Mutating a minibinder against a Clostridiaceae sugar transferase

A tryptophan, set in a helix among largely nonpolar neighbours, marks this site on N-acetylglucosaminyldiphosphoundecaprenol N-acetyl-beta-D-mannosaminyltransferase from Clostridiaceae. The binder is a 68-residue, four-helix protein. Nothing here is measured in a lab: all structures are computed, and each effect is judged from a predicted interface.

Target sequence: MKTEMLGYSVFNGSKEELLNIIDKYEKVNIISGNPEVLYNGLNNEELFKNFTDKDSIIIPDGVGVVLASKIIKSPVKEKIAGIEVMDSILKKCNENGKAVYLLGTTEDVLKECERKLLIKYKNLNIVGKHNGFFDMDSCKDILEAIRESRPYALFIAMGCPRQEKFISKYMNELPCKIYMGVGGSFDVFAGKVKRAPRWMINCNLEWLYRVAKEPYRIKRLASIPKFLLKVALNKRSY

Starting binder: MEELLKLLDKMEPKDLLYVLINITFQVYFGMDNEKIKKILKWLKKKLKNYPKYQKKYEKIIEEFKKIR

The binder's second helix lies across the target's Trp207. Mutations are always in the binder, and each variant is built on and compared with the running best, initially the starting binder.

Variant 1. Does the Leu4Glu variant still hold onto the target as well as before? Prediction: no, it holds on less well. Leu4, in the first helix, rests against the target's Met200 and Leu208. Glutamate keeps Met200 and reaches Trp199 but loses Leu208. A charge probably suits this oily patch poorly, and Leu4 stays.

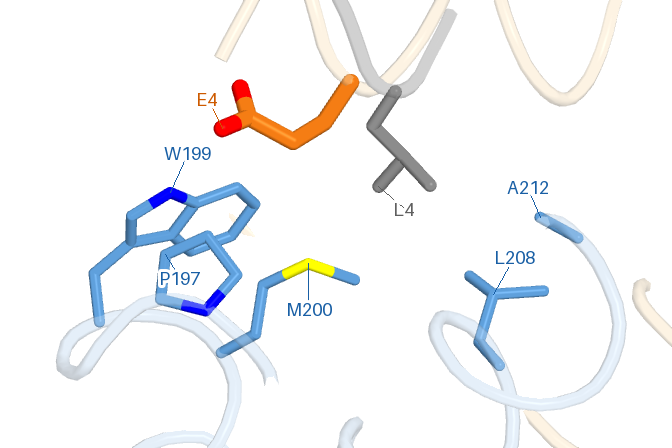
Leu4Glu near the target's Trp199, Met200 and Leu208, with the old side chain gray, the new one orange and target residues blue. Only one of the repeated predictions is pictured each time, with dashes for its possible hydrogen bonds; some don't hold up in repeat predictions, and the text doesn't count them.

Variant 2. True or false: Ile39Val strengthens predicted binding. Prediction: false; binding gets weaker. Ile39, in the third helix, only grazes the target's Leu205, and the shorter valine makes no lasting contact. So small a change does not fully explain the loss. Ile39 stays.

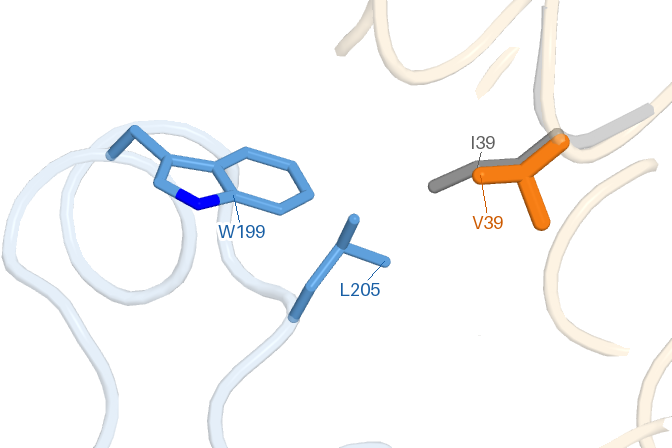
Ile39Val beside the target's Trp199 and Leu205.

Variant 3. What is the combined effect of Asn22His, Phe29Asp, Ile36Val and Phe64Val on modelled binding? Prediction: negative, and strongly so. No reliable bound arrangement emerges, and the set is dropped. Asn22 normally lies against the target's Trp207 and hydrogen-bonds to the Leu221 backbone, while Phe29 covers target Leu67, Lys70 and Ile71. Disturbing that bond or placing a charge on that patch could be costly, but no mutation can be singled out.

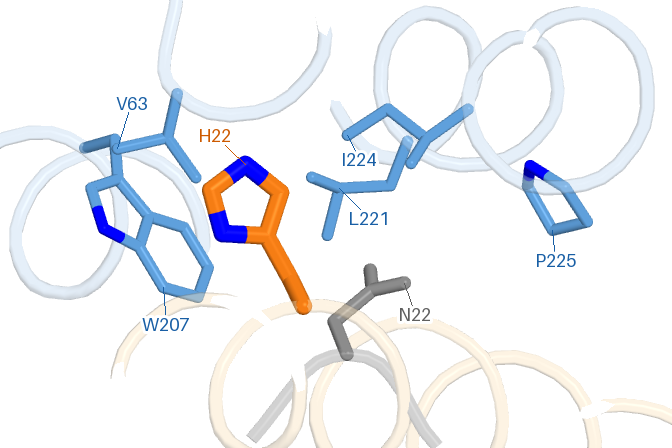
Asn22His near the target's Trp207, Leu221 and Ile224.

Variant 4. Do Leu4Met, Tyr18Phe, Phe29Ile and Ile67Phe push the expected affinity up or down? Prediction: far down. The original residues touch the target at Met200 and Leu208, at Leu221 and Ala222, around Ile71, and at Leu229, respectively. Every replacement is hydrophobic, yet the variant finds no convincing placement and is discarded. Shape may matter as well as oiliness.

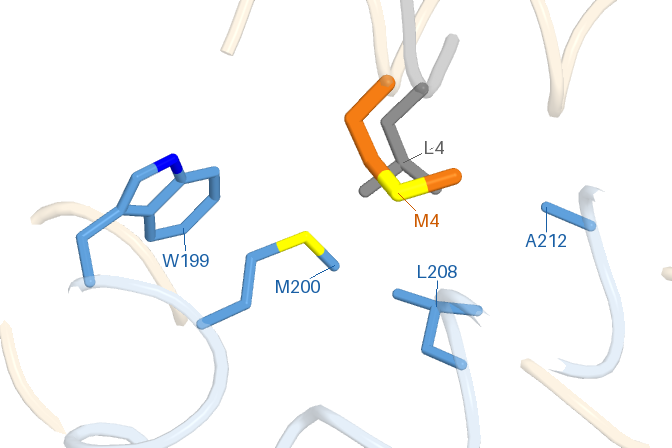
Leu4Met near the target's Met200 and Leu208.

Variant 5. Does Ile36Leu improve predicted binding, or is it a liability? Prediction: it's a serious liability. Ile36, in the third helix, sits against the target's Cys203 and Leu205; with leucine, the complex cannot be modelled confidently. Leucine is the same size but branches farther from the backbone, which may fit badly here. Ile36 stays.

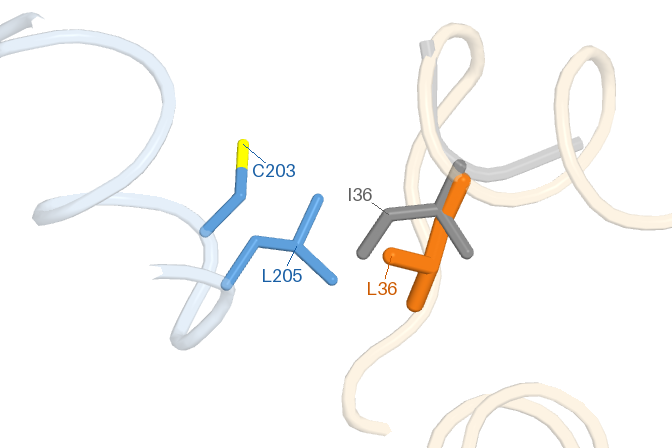
Ile36Leu beside the target's Cys203 and Leu205.

Variant 6. Does Leu7Ser hold onto the target as well as the running best? Prediction: yes, about as well. Leu7, in the first helix, leans on the target's Ala212 and Lys213, whereas serine just brushes Ala212. These contacts apparently contribute little. With nothing gained, Leu7 remains.

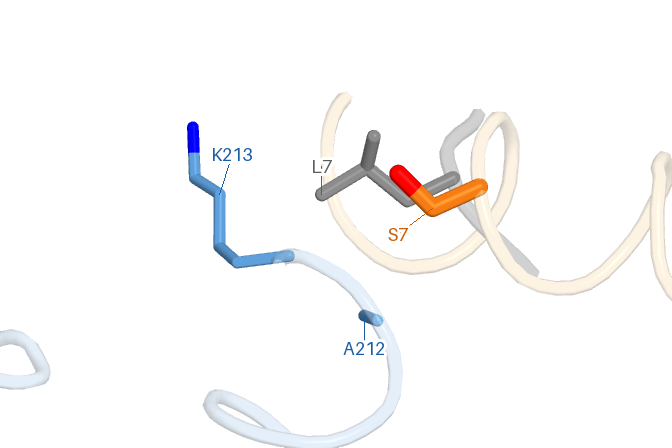
Leu7Ser beside the target's Ala212 and Lys213.

Variant 7. True or false: Met11Phe strengthens modelled binding. Prediction: true, binding improves. Met11, in the loop after the first helix, hardly reaches the target's Val211 and Leu221. Phenylalanine settles against Val211 and Ala212, its rigid ring probably covering nonpolar surface that flexible methionine leaves open. This becomes the running best.

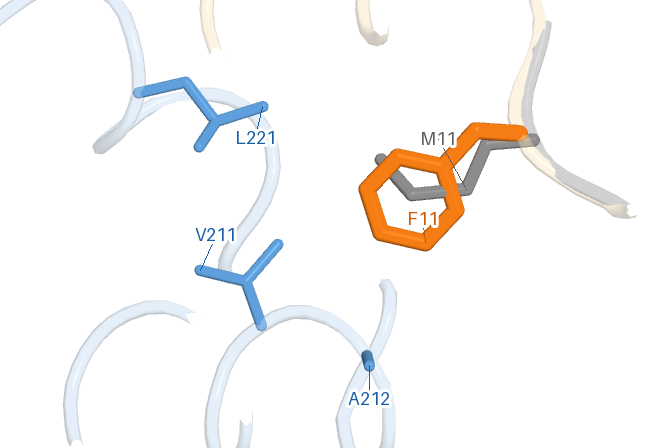
Met11Phe near the target's Val211, Ala212 and Leu221.

Variant 8. What is the effect of Ile36Val on predicted binding? Prediction: neutral. Valine keeps isoleucine's contacts with the target's Cys203 and Leu205. Both side chains branch right next to the backbone, unlike leucine, so branching may matter more than size here. The running best is unchanged.

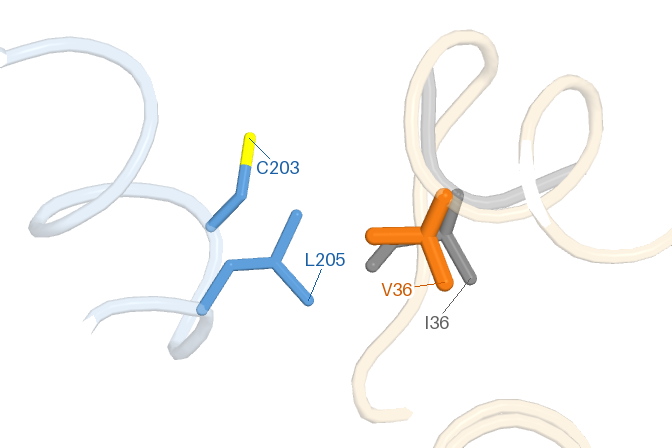
Ile36Val beside the target's Cys203 and Leu205.

Variant 9. Which way do Glu3Asn, Phe25Val, Phe29Ile and Ile67Asp push the expected affinity? Prediction: sharply down. Glu3 loses the charge behind its salt bridge to the target's Lys213, and the rings facing target Pro225 and Ile71 disappear. Aspartate also replaces a nonpolar contact with target Ala232 and Leu233. Any of these could explain why no dependable complex appears, and none is kept.

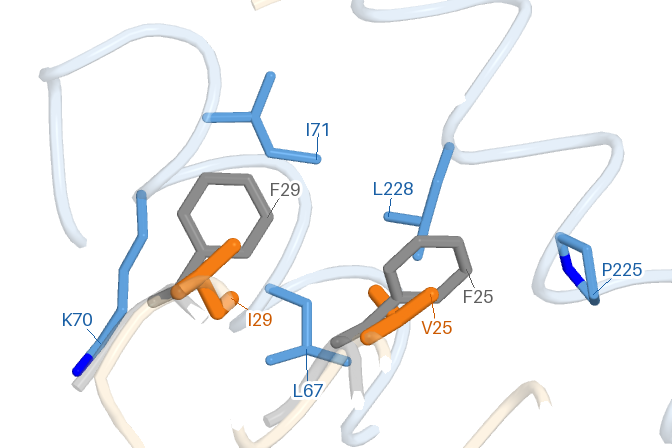
Phe29Ile and Phe25Val near the target's Leu67, Lys70, Ile71, Pro225 and Leu228.

Variant 10. Do Tyr18His, Asn22Ile, Gln26Ala and Met31Asp improve modelled binding, or are they a liability? Prediction: together, a major liability. No trustworthy placement is found, and the set is dropped. Isoleucine cannot supply Asn22's side-chain hydrogen bond, nor alanine those from Gln26 to the target's Trp207 and Cys203 backbone. Losing these anchors is a plausible cause, though so is a charge beside target Val66 and Leu67.

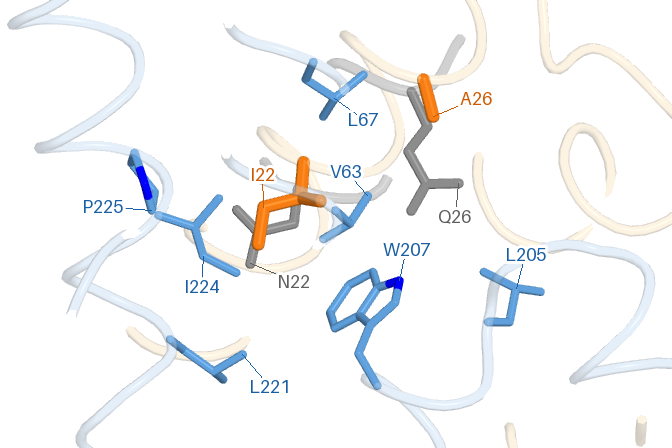
Asn22Ile and Gln26Ala around the target's Val63, Trp207 and Leu221.

Variant 11. With Phe29His and Met31Trp, does the binder hold on as well as before? Prediction: no, far less well. Histidine keeps Phe29's partners and adds a hydrogen bond through its backbone to the target's Lys70. Tryptophan, in the loop after the second helix, keeps Met31's partners and adds target Val63. Elsewhere, contacts with target Leu67, Cys203 and Leu221 slip while others form. Crowding is possible, but the contacts do not explain so large a drop. Neither mutation is kept.

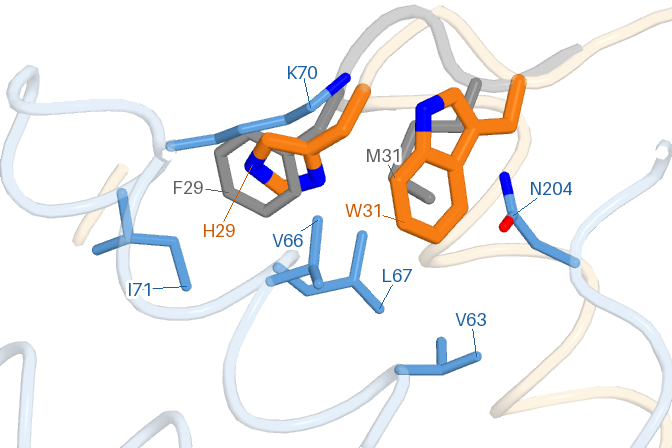
Met31Trp and Phe29His near the target's Val63, Val66, Leu67, Lys70 and Ile71.

Variant 12. True or false: Phe25Leu with Met31Leu strengthens predicted binding. Prediction: true, binding improves. Leu25 keeps the target's Pro225 but lets go of Leu228; Leu31 keeps target Val66, Leu67 and Lys70 but loses Asn204. Meanwhile, the binder's Phe11 gains Pro215 and Ile218, and its Ile39 gains Leu208. Compact side chains may let the binder seat better, although the same gains appear in variant 11 and cannot be the whole explanation. Both mutations enter the running best.

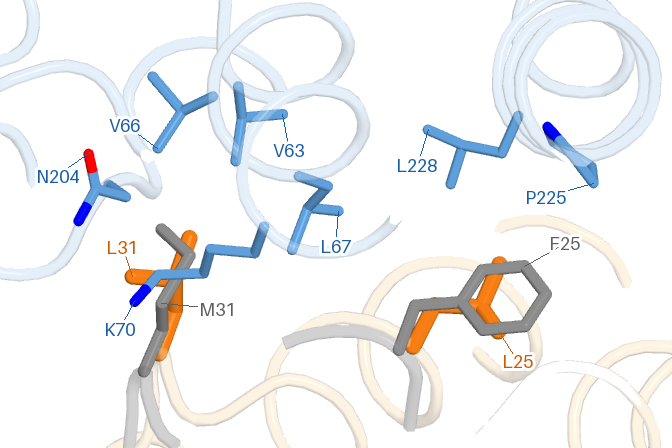
Met31Leu and Phe25Leu near the target's Val66, Leu67, Lys70, Pro225 and Leu228.

Variant 13. How do Tyr18Gln, Val19Leu, Asn33Ser and Ile36Val affect modelled binding? Prediction: positively. In the second helix, Gln18 retains the target's Leu221 and Ala222 and trades Pro225 for Ile218. Leu19 rests on target Leu208 and Ile218, which valine only skims. Ser33, like asparagine, scarcely meets target Cys203, and Val36 keeps Leu205 but loses Cys203. Leucine's longer reach may fill a nonpolar gap, but the credit belongs to the set. All four join the running best.

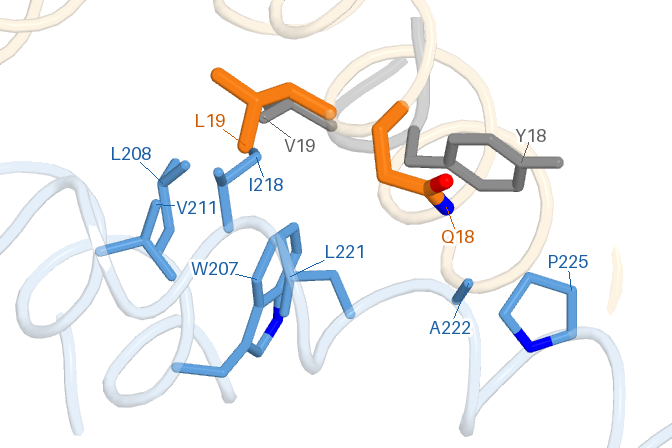
Tyr18Gln and Val19Leu near the target's Leu208, Ile218, Leu221 and Ala222.

Variant 14. Do Gln18Phe and Leu31Phe move the expected affinity up or down? Prediction: a long way down. Phe18 keeps only the target's Ala222, losing Ile218 and Leu221, and Phe31 loses target Asn204. The binder's Asn22 also gives up its hydrogen bond to the Leu221 backbone, and both Asn22 and Leu25 leave Pro225. One or both rings may shift the second helix. The pair is dropped.

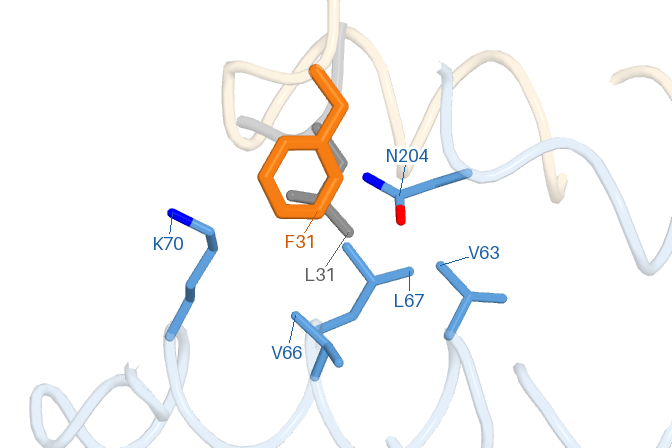
Leu31Phe near the target's Val66, Leu67, Lys70 and Asn204.

Variant 15. Is Gln18Glu with Val36Ile an improvement in predicted binding, or a liability? Prediction: it's a liability. Ile36 regains the target's Cys203, but Glu18 touches only Ile218, losing Leu221 and Ala222. Hydrogen bonds from the binder's Asn22 and Gln26 to the Leu221 and Cys203 backbones also vanish. Since isoleucine and valine perform alike in variant 8, the new charge is the likelier cause, though it is not tested alone. Neither is kept.

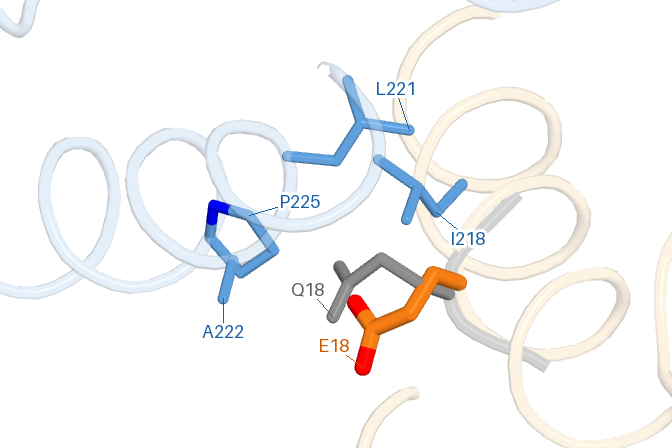
Gln18Glu near the target's Ile218, Leu221 and Ala222.

Variant 16. Does the Leu25Ile variant still hold on as well as before? Prediction: yes, essentially as well. In this comparison, leucine touches the target's Pro225 and Leu228, and isoleucine only Pro225. Covering the proline seems sufficient, and Leu25 stays.

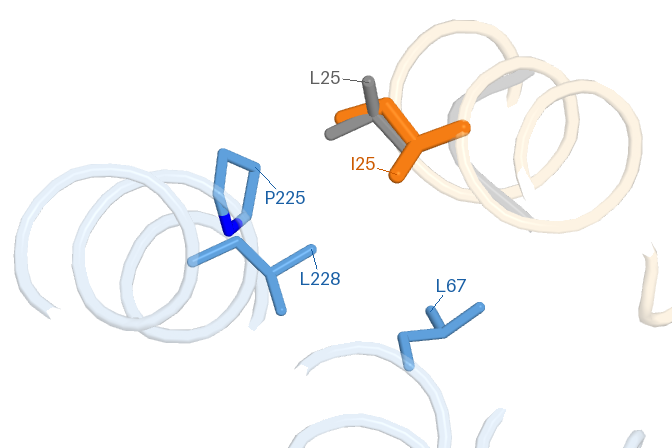
Leu25Ile near the target's Pro225 and Leu228.

The overall best is variant 13, carrying Met11Phe, Tyr18Gln, Val19Leu, Phe25Leu, Met31Leu, Asn33Ser and Ile36Val. Its interface is modelled confidently, and it is predicted to bind far better than the starting design.

Final binder: MEELLKLLDKFEPKDLLQLLINITLQVYFGLDSEKVKKILKWLKKKLKNYPKYQKKYEKIIEEFKKIR

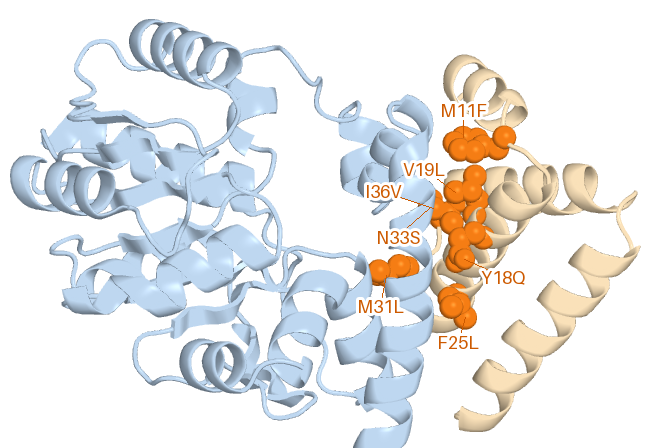
The final complex, with the target pale blue, the binder pale orange and side chains that differ from the start as orange spheres.

What does this target want? The predictions favor a polar centre within a well-fitted nonpolar surround. The binder's Asn22 hydrogen-bonds to the target's Leu221 backbone, and its Gln26 to Trp207 and the Cys203 and Asn204 backbones. Both look worth keeping, though neither is mutated alone.

Around them, single mutations favor binder Leu4 against target Met200 and Leu208, Phe11 against Val211 and Ala212, Ile39 near Leu208, and valine or isoleucine at 36 against Leu205. Leucine or isoleucine serves at 25, over target Pro225, and position 7 tolerates serine. Evidence from combinations supports binder Gln18 and Leu19 beside target Ile218, Leu31 against Val66 and Leu67, and retaining Phe29 on Ile71.

The predictions argue against glutamate at binder position 4, leucine at 36 and valine at 39. Less certainly, they discourage negative charges facing the other nonpolar patches, phenylalanine at 18 and bulky rings at 31.